Substitutions in a minibinder against a Pseudomonas DUF6916 protein

The target is a DUF6916 domain-containing protein from Pseudomonas, and the sequence used here may be one domain of it. The binding site runs across several strands and the loops and helical residues around them.

Target sequence: MLDQITGEHFRQLLGTSRPLYLSDGSEIPVVIVSVVDKPNARMSATGRMPFGVELSSPAQTTFIDGPCAIELPELGRIEGIVVSRTPELGRDASHTYFDITVN

Starting minibinder, 75 residues: SEVRKILAKLLELRKQGKMLDMVKIMAKISESQFEDIIANKDKYIASFPKEDQLRMNSVITKVIFYPLEGDPFVN

Modelled complex:
Amino acid sequence: MLDQITGEHFRQLLGTSRPLYLSDGSEIPVVIVSVVDKPNARMSATGRMPFGVELSSPAQTTFIDGPCAIELPELGRIEGIVVSRTPELGRDASHTYFDITVN
Amino acid sequence: SEVRKILAKLLELRKQGKMLDMVKIMAKISESQFEDIIANKDKYIASFPKEDQLRMNSVITKVIFYPLEGDPFVN
């Protein structure tokens, strides 16, 4: 299932809020902020287009890094998506930020 | 090996949320170390405990993105 996800599955959800299911059984709301293809990181002409996803959340959370689950169009619930907290970098200090990198 | 030690350090920093420290380490990966990581990605991942292997795959993906696409924490 993880080898079937694409940037388009996330692009269909841009700007919408949805639950991110954390490894401890809890969930936080996330918004998909950006989806960026990484063509220069493509290791095979027949391989998946690598991409990055940026997430934001208004939730106060101590989550740092780990495998999560999210509902995606067509594919349903996808588990084992590693999500990692990123520095806020002058954005909105009341929000937390995360990324997903897929090759 | 030196590459595995670098990857283990990156994994530790990732678990601690110290992403800027990870960038400092990724910036110092030599071209030969980068080529070794690409060629032996699955072998390096398998050398870590099973509970860490998904996280390690994500770490190596960031290492691959960094020199090819710029800073892995910006679009």

The target's strands offer a hydrophobic Val82, polar Ser84 and Thr101, and acidic Asp65 and Asp99. Loops supply Met43 and Pro87, while Lys38, Ala41, Pro50 and Phe51 form a patch together. Each mutant below is made from the best design so far and compared with it. All structures and changes in binding are computed predictions, not measurements.

Would you keep the R14Q mutant or drop it? Keep it; predicted binding improves greatly. Arg14, in the binder's first helix, forms a salt bridge with target Asp65 and a hydrogen bond to Ser84. Glutamine gives up the salt bridge and hydrogen-bonds to both. The gain comes even though binder Lys41 and Thr61 lose their hydrogen bonds to target Asn103, which suggests that a shorter, neutral amide fits this polar spot better. R14Q is carried forward.

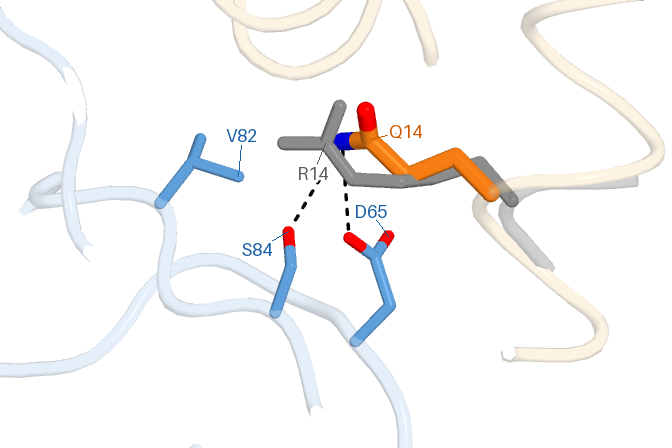
R14Q beside target Asp65, Val82 and Ser84, with the old side chain in gray, the new one in orange and target residues in blue. Each close-up shows one of several predicted models, with close polar atoms joined by dashes; some don't hold up in repeat predictions, and the text doesn't count them.

Would M19Y with S58Q make the binder better? Probably not; it looks far worse in the prediction. Binder Met19, in the second helix, rests against target Pro87, and Ser58, in the fourth, against target Val82. With both enlarged, the binder can no longer be placed reliably. Crowding is plausible, but either substitution could be responsible.

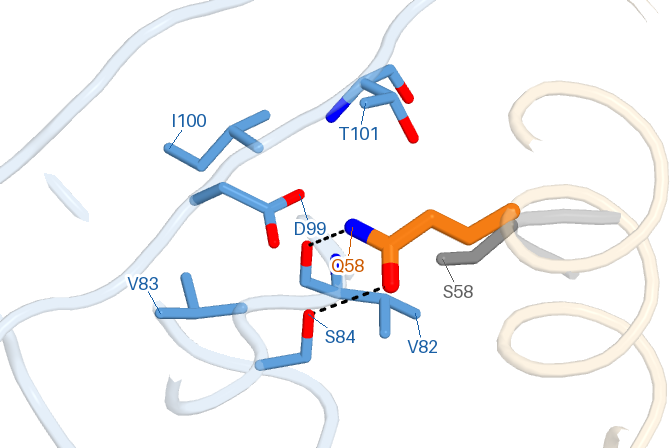
S58Q with target residues including Val82, Ser84, Asp99 and Thr101.

Does K62N with L68S give the target a stronger partner? No, it is predicted to give a much weaker one, with no dependable binding arrangement. In the binder's fourth helix, Lys62 forms a salt bridge with target Asp99, and Leu68 lies against target Asn40 and Ala41. Asparagine removes the charge and serine much of the nonpolar surface, and the two effects cannot be separated here.

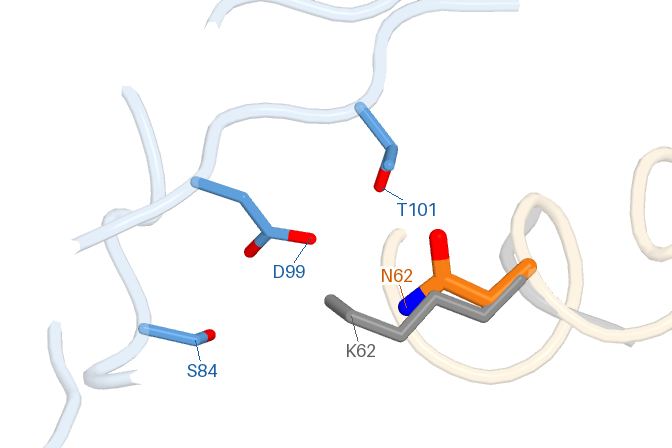
K62N laid onto the earlier design's pose, near target Ser84, Asp99 and Thr101.

Should the M19S mutant bind worse than the best design so far? Yes, it is expected to bind far worse. Methionine's contact with target Pro87 gives way to a complex too uncertain to read. A proline ring offers a nonpolar face, which serine is probably too short and polar to cover.

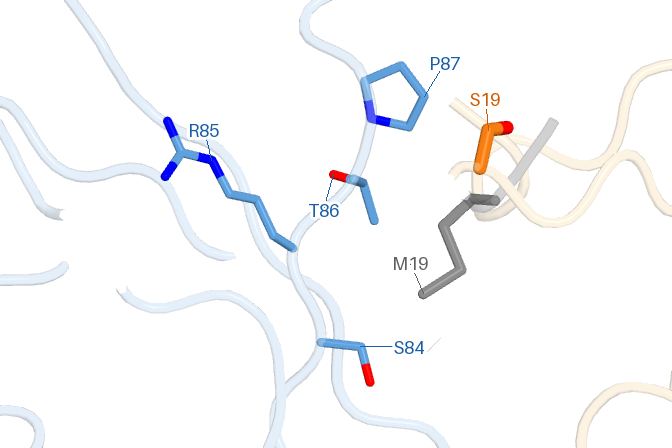
M19S laid onto the earlier pose, beside target Ser84, Thr86 and Pro87.

Would the I38K mutant bind more weakly or more strongly? Probably neither; the predictions are roughly equal. Ile38, in the binder's third helix, sits against target Met43, which lysine only grazes. Binder Ile64 picks up a contact with Met43, perhaps making up the difference. The design keeps Ile38.

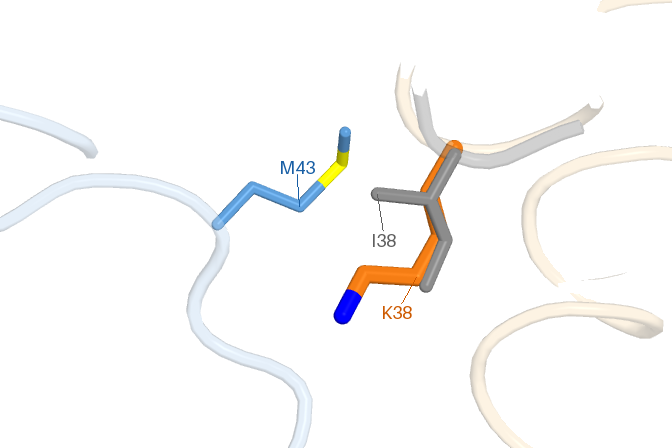
I38K next to target Met43.

Is M19K one to keep or to drop? Drop it; predicted binding suffers badly. Lysine is long and flexible like the methionine that meets target Pro87, yet the mutant finds no convincing position on the target. Length alone seems insufficient, and a charged tip probably suits this nonpolar contact poorly.

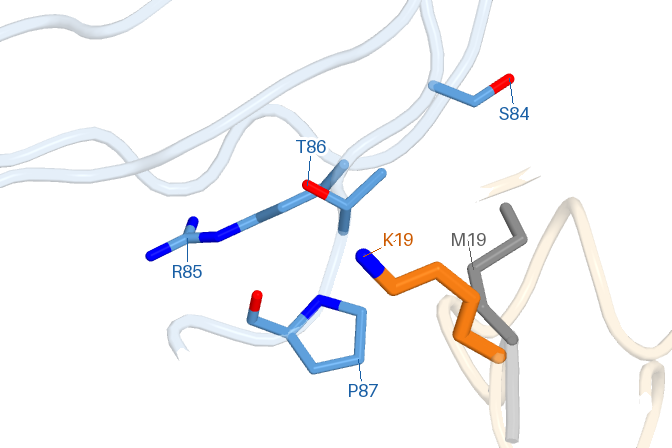
M19K laid onto the earlier pose, along target Ser84 to Pro87.

Would K15E with S58D improve the binder? Probably not; modelled binding is far worse, and the placement becomes unreliable. Lys15, in the binder's first helix, only brushes target Ile64 and Asp65, while Ser58 touches target Val82. Adding acids to a site that already holds Asp65 and Asp99 may cause repulsion, though neither substitution is tested alone.

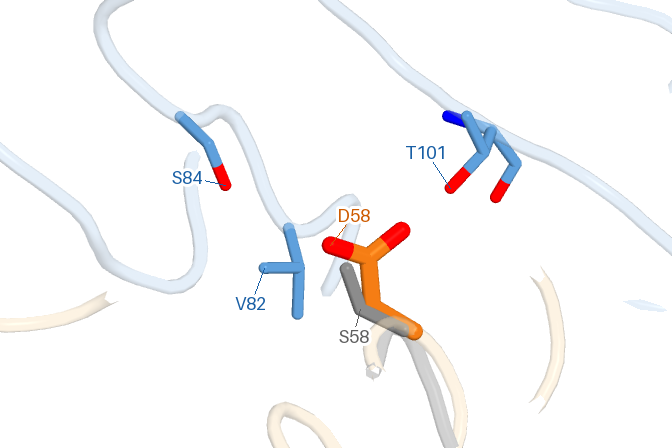
S58D laid onto the earlier pose, near target Val82, Ser84 and Thr101.

Does R55D make a stronger partner for the target? No, a much weaker one, according to the prediction. Arg55, in the binder's fourth helix, forms a salt bridge with target Asp65 and hydrogen-bonds to its backbone. The mutant has no trustworthy structure to inspect, but one aspartate facing another would be expected to repel it.

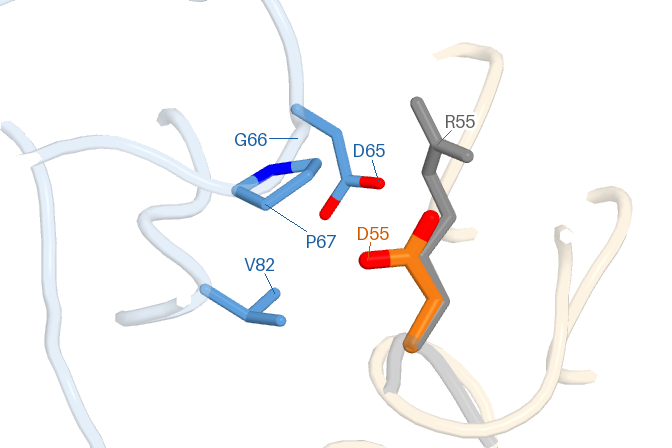
R55D laid onto the earlier pose, near target Asp65, Pro67 and Val82.

Should we expect A39N to bind worse? No, its predicted binding is about the same. Position 39, in the binder's third helix, makes no consistent contact with the target as either alanine or asparagine, which fits the lack of effect. Ala39 stays.

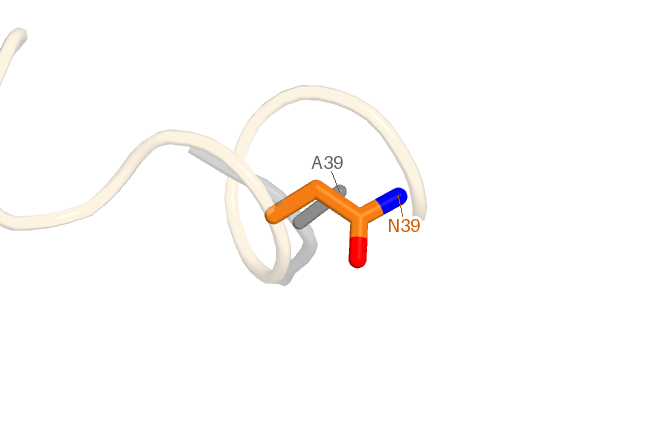
A39N, with no target residue close enough to draw.

Would M19K with M26I weaken binding or strengthen it? Most likely weaken it, and by a large predicted margin. Both sit in the binder's second helix, where Met19 meets target Pro87 and Met26 has no regular target contact. The binding arrangement is again unresolved. M19K alone does similar damage, and M26I does not rescue it.

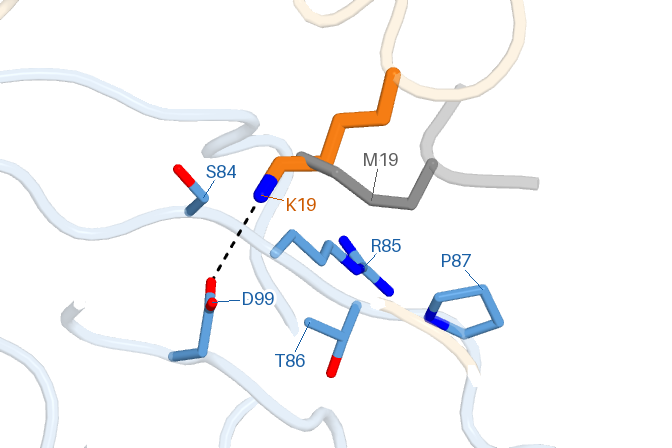
M19K with target residues including Ser84, Pro87 and Asp99.

Would you keep or drop G17P with E69D? Drop it; computed binding falls sharply, leaving no reliable placement. Gly17, in a binder loop, lightly touches target Ile64, and Glu69, in the fourth helix, lies against target Lys38. Proline could strain a loop shaped by glycine, or the shorter aspartate could fall short of Lys38. The pair does not tell us which.

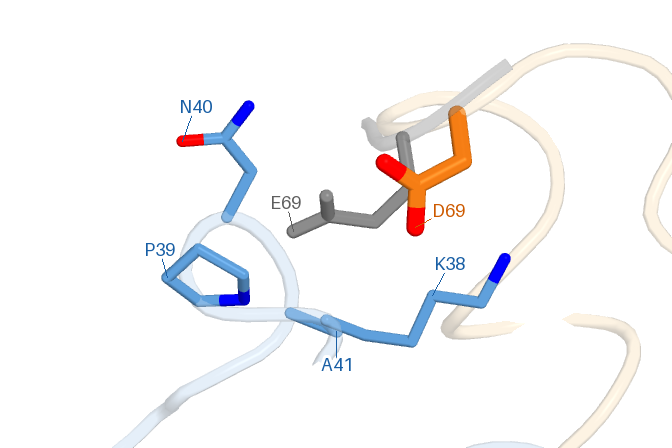
E69D laid onto the earlier pose, beside target Lys38, Asn40 and Ala41.

Would L54I make the binder better? Probably not; predicted binding is worse. Leu54, in the binder's fourth helix, covers target Gly80. Isoleucine contacts target Val82 instead, and binder Lys62 gains a hydrogen bond to target Ser84 without making up the loss. Leucine branches farther from the backbone, which may help it reach the surface that glycine leaves open.

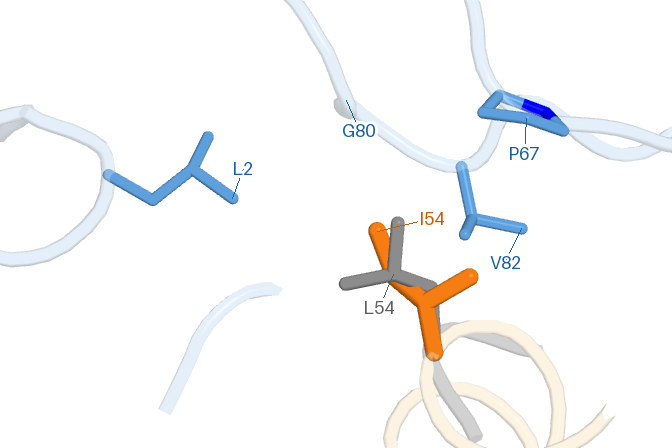
L54I among target Leu2, Pro67, Gly80 and Val82.

Does Q14A with I64V give the target a stronger partner? No, the modelled partner is far weaker. Alanine loses Gln14's hydrogen bonds to target Asp65 and Ser84 and hardly reaches the surface. In the binder's fourth helix, position 64 trades its contact with target Ala41 for Met43. The missing hydrogen bonds are a plausible cause, but I64V may contribute too.

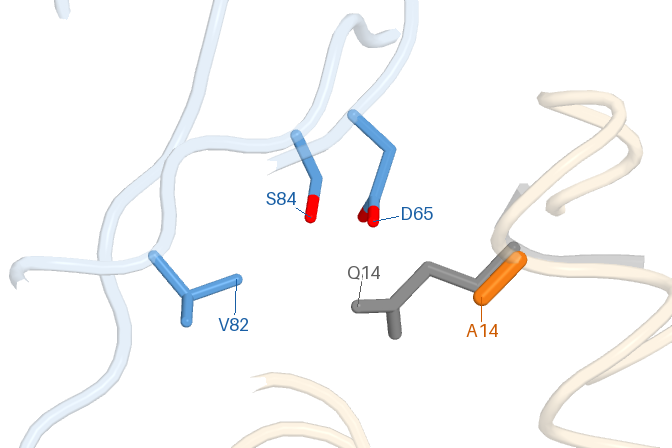
Q14A beside target Asp65, Val82 and Ser84.

Should K5E with V74F bind worse than the best design so far? No, it is predicted to bind better. Neither binder position 5, in the first helix, nor 74, in the terminal loop, holds a lasting target contact before or after. Elsewhere, binder Leu68 gains a backbone hydrogen bond to target Asn40, and binder Ile64 loses touch with target Ala41. These contacts do not clearly explain the gain, and both substitutions go forward together.

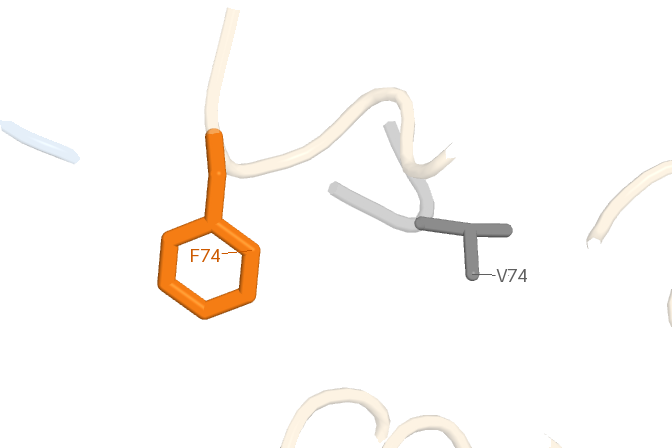
V74F with the old binder laid onto the new pose and no target residue close enough to draw.

Would the P67K mutant bind more weakly or more strongly? More strongly, the prediction says. Position 67, in the binder's fourth helix, has no stable target contact with either side chain, but other contacts shift. Binder Phe74 now lies against target Pro87 and Leu89, and binder Ile64 returns to target Ala41. Meanwhile, binder Phe73 leaves target Thr86 and Pro87, and Leu68 loses its new hydrogen bond. Since proline constrains the backbone, removing it may let the helix and tail settle differently. P67K is carried forward.

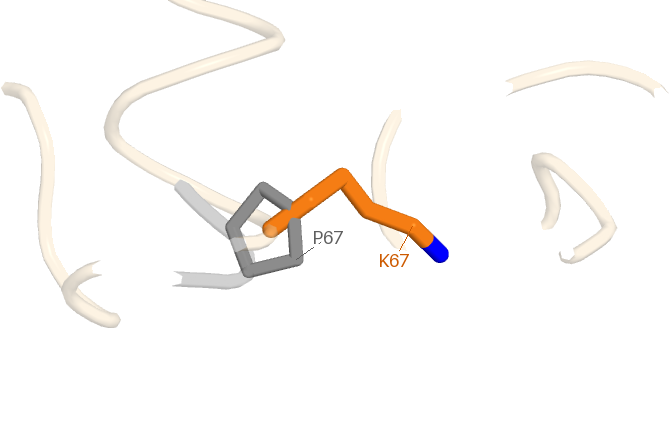
P67K, with no target residue near enough to show.

Would you keep the R55V mutant or drop it? Either way; predicted binding hardly shifts. Valine gives up arginine's salt bridge and hydrogen bond with target Asp65 and contacts Val82, while binder Lys62 gains a hydrogen bond to target Ser84. The salt bridge thus seems replaceable, suggesting that the trouble with R55D lies largely in the added negative charge. Arg55 stays.

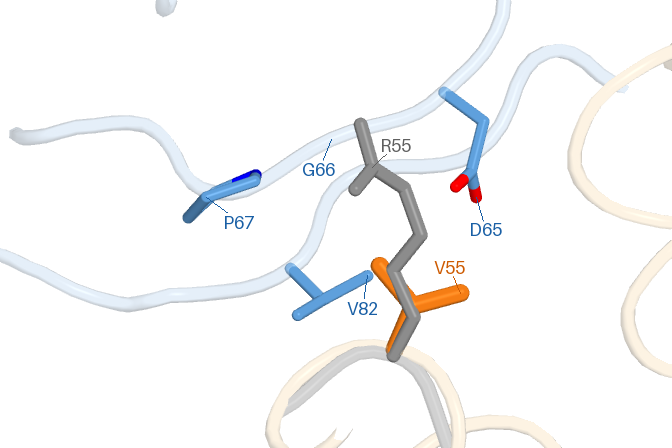
R55V near target Asp65, Pro67 and Val82.

Would Q14R, restoring the starting residue, make the binder better? Probably not; computed binding is worse. Arginine recovers the salt bridge with target Asp65 and still hydrogen-bonds to Ser84. However, binder Lys62 loses contact with target Thr101, and Phe73 replaces Phe74 against target Pro87. The longer side chain may disturb the wider fit, and glutamine is preferred in both backgrounds.

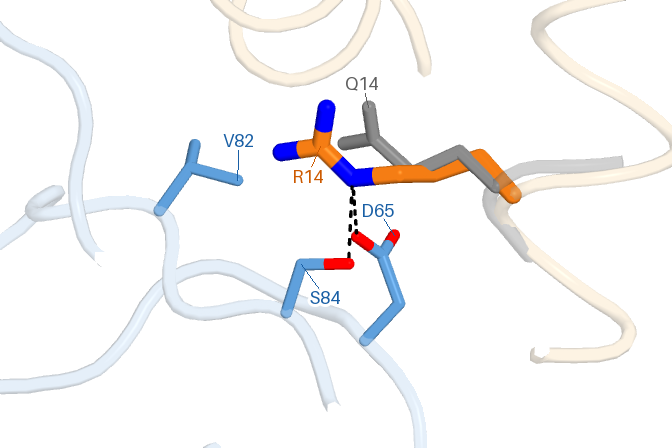
Q14R beside target Asp65, Val82 and Ser84.

Does F65D offer the target a stronger partner? No, a weaker one is predicted. Phe65, in the binder's fourth helix, nestles among target Lys38, Ala41, Pro50, Phe51 and Thr101. Aspartate keeps only Lys38, forming a salt bridge with it, and binder Glu69 loses a hydrogen bond to target Asn40. The new charge pair apparently cannot replace the ring's broad nonpolar contact.

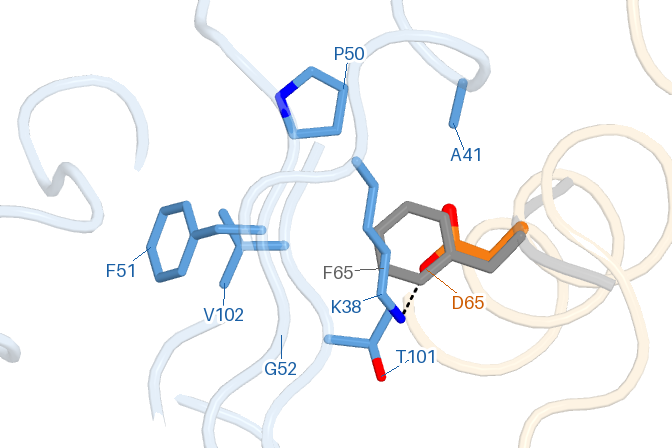
F65D among target residues including Lys38, Ala41, Pro50, Phe51 and Thr101.

Should the L20V mutant bind worse? No, it is expected to bind about as well. Leu20, in the binder's second helix, leans on target Pro87, which the shorter valine only skims. Close contact from this position seems dispensable, but with nothing gained, Leu20 stays.

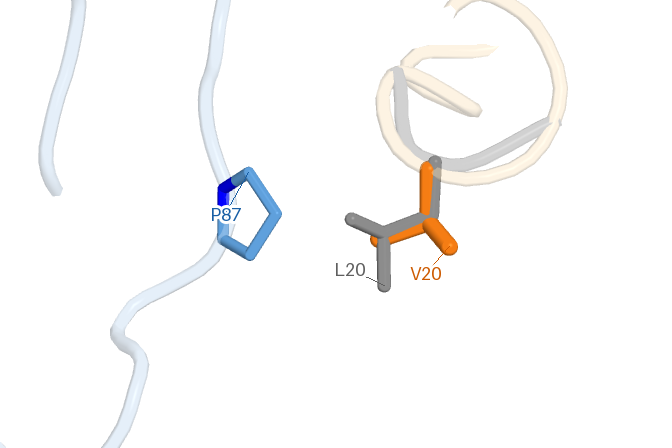
L20V next to target Pro87.

The best design overall carries K5E, R14Q, P67K and V74F. It is predicted to bind far better than the starting design, and its interface is modelled with confidence.

Final sequence: SEVREILAKLLELQKQGKMLDMVKIMAKISESQFEDIIANKDKYIASFPKEDQLRMNSVITKVIFYKLEGDPFFN

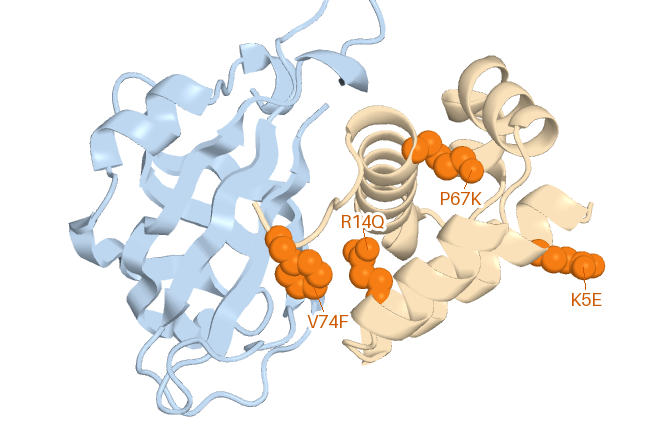
The whole final complex, with the target in pale blue, the binder in pale orange and side chains that differ from the start as orange spheres.

The predictions favor a binder with glutamine at position 14, hydrogen-bonding to target Asp65 and Ser84, and methionine at 19, lying along target Ser84, Thr86 and Pro87. In the fourth helix, they favor leucine at 54 over target Gly80 and an aromatic ring at 65 in the patch around target Pro50 and Phe51. Binder position 55 can either pair with target Asp65 as arginine or contact Val82 as valine.

The case for the binder's small Ser58, positive Lys62, nonpolar Leu68 and long, acidic Glu69 is less direct, since each is changed only in a pair. Phe74 also arrives in a pair, and reaches target Pro87 and Leu89 only once lysine replaces proline at 67. Binder positions 20, 38 and 39 tolerate the substitutions tried.

The predictions argue against serine or lysine at 19, isoleucine at 54, and aspartate at 55 or 65. They also caution against choosing a residue for its salt bridge alone, since at both 14 and 65 a neutral side chain is predicted to bind better than a charged one that forms a bridge.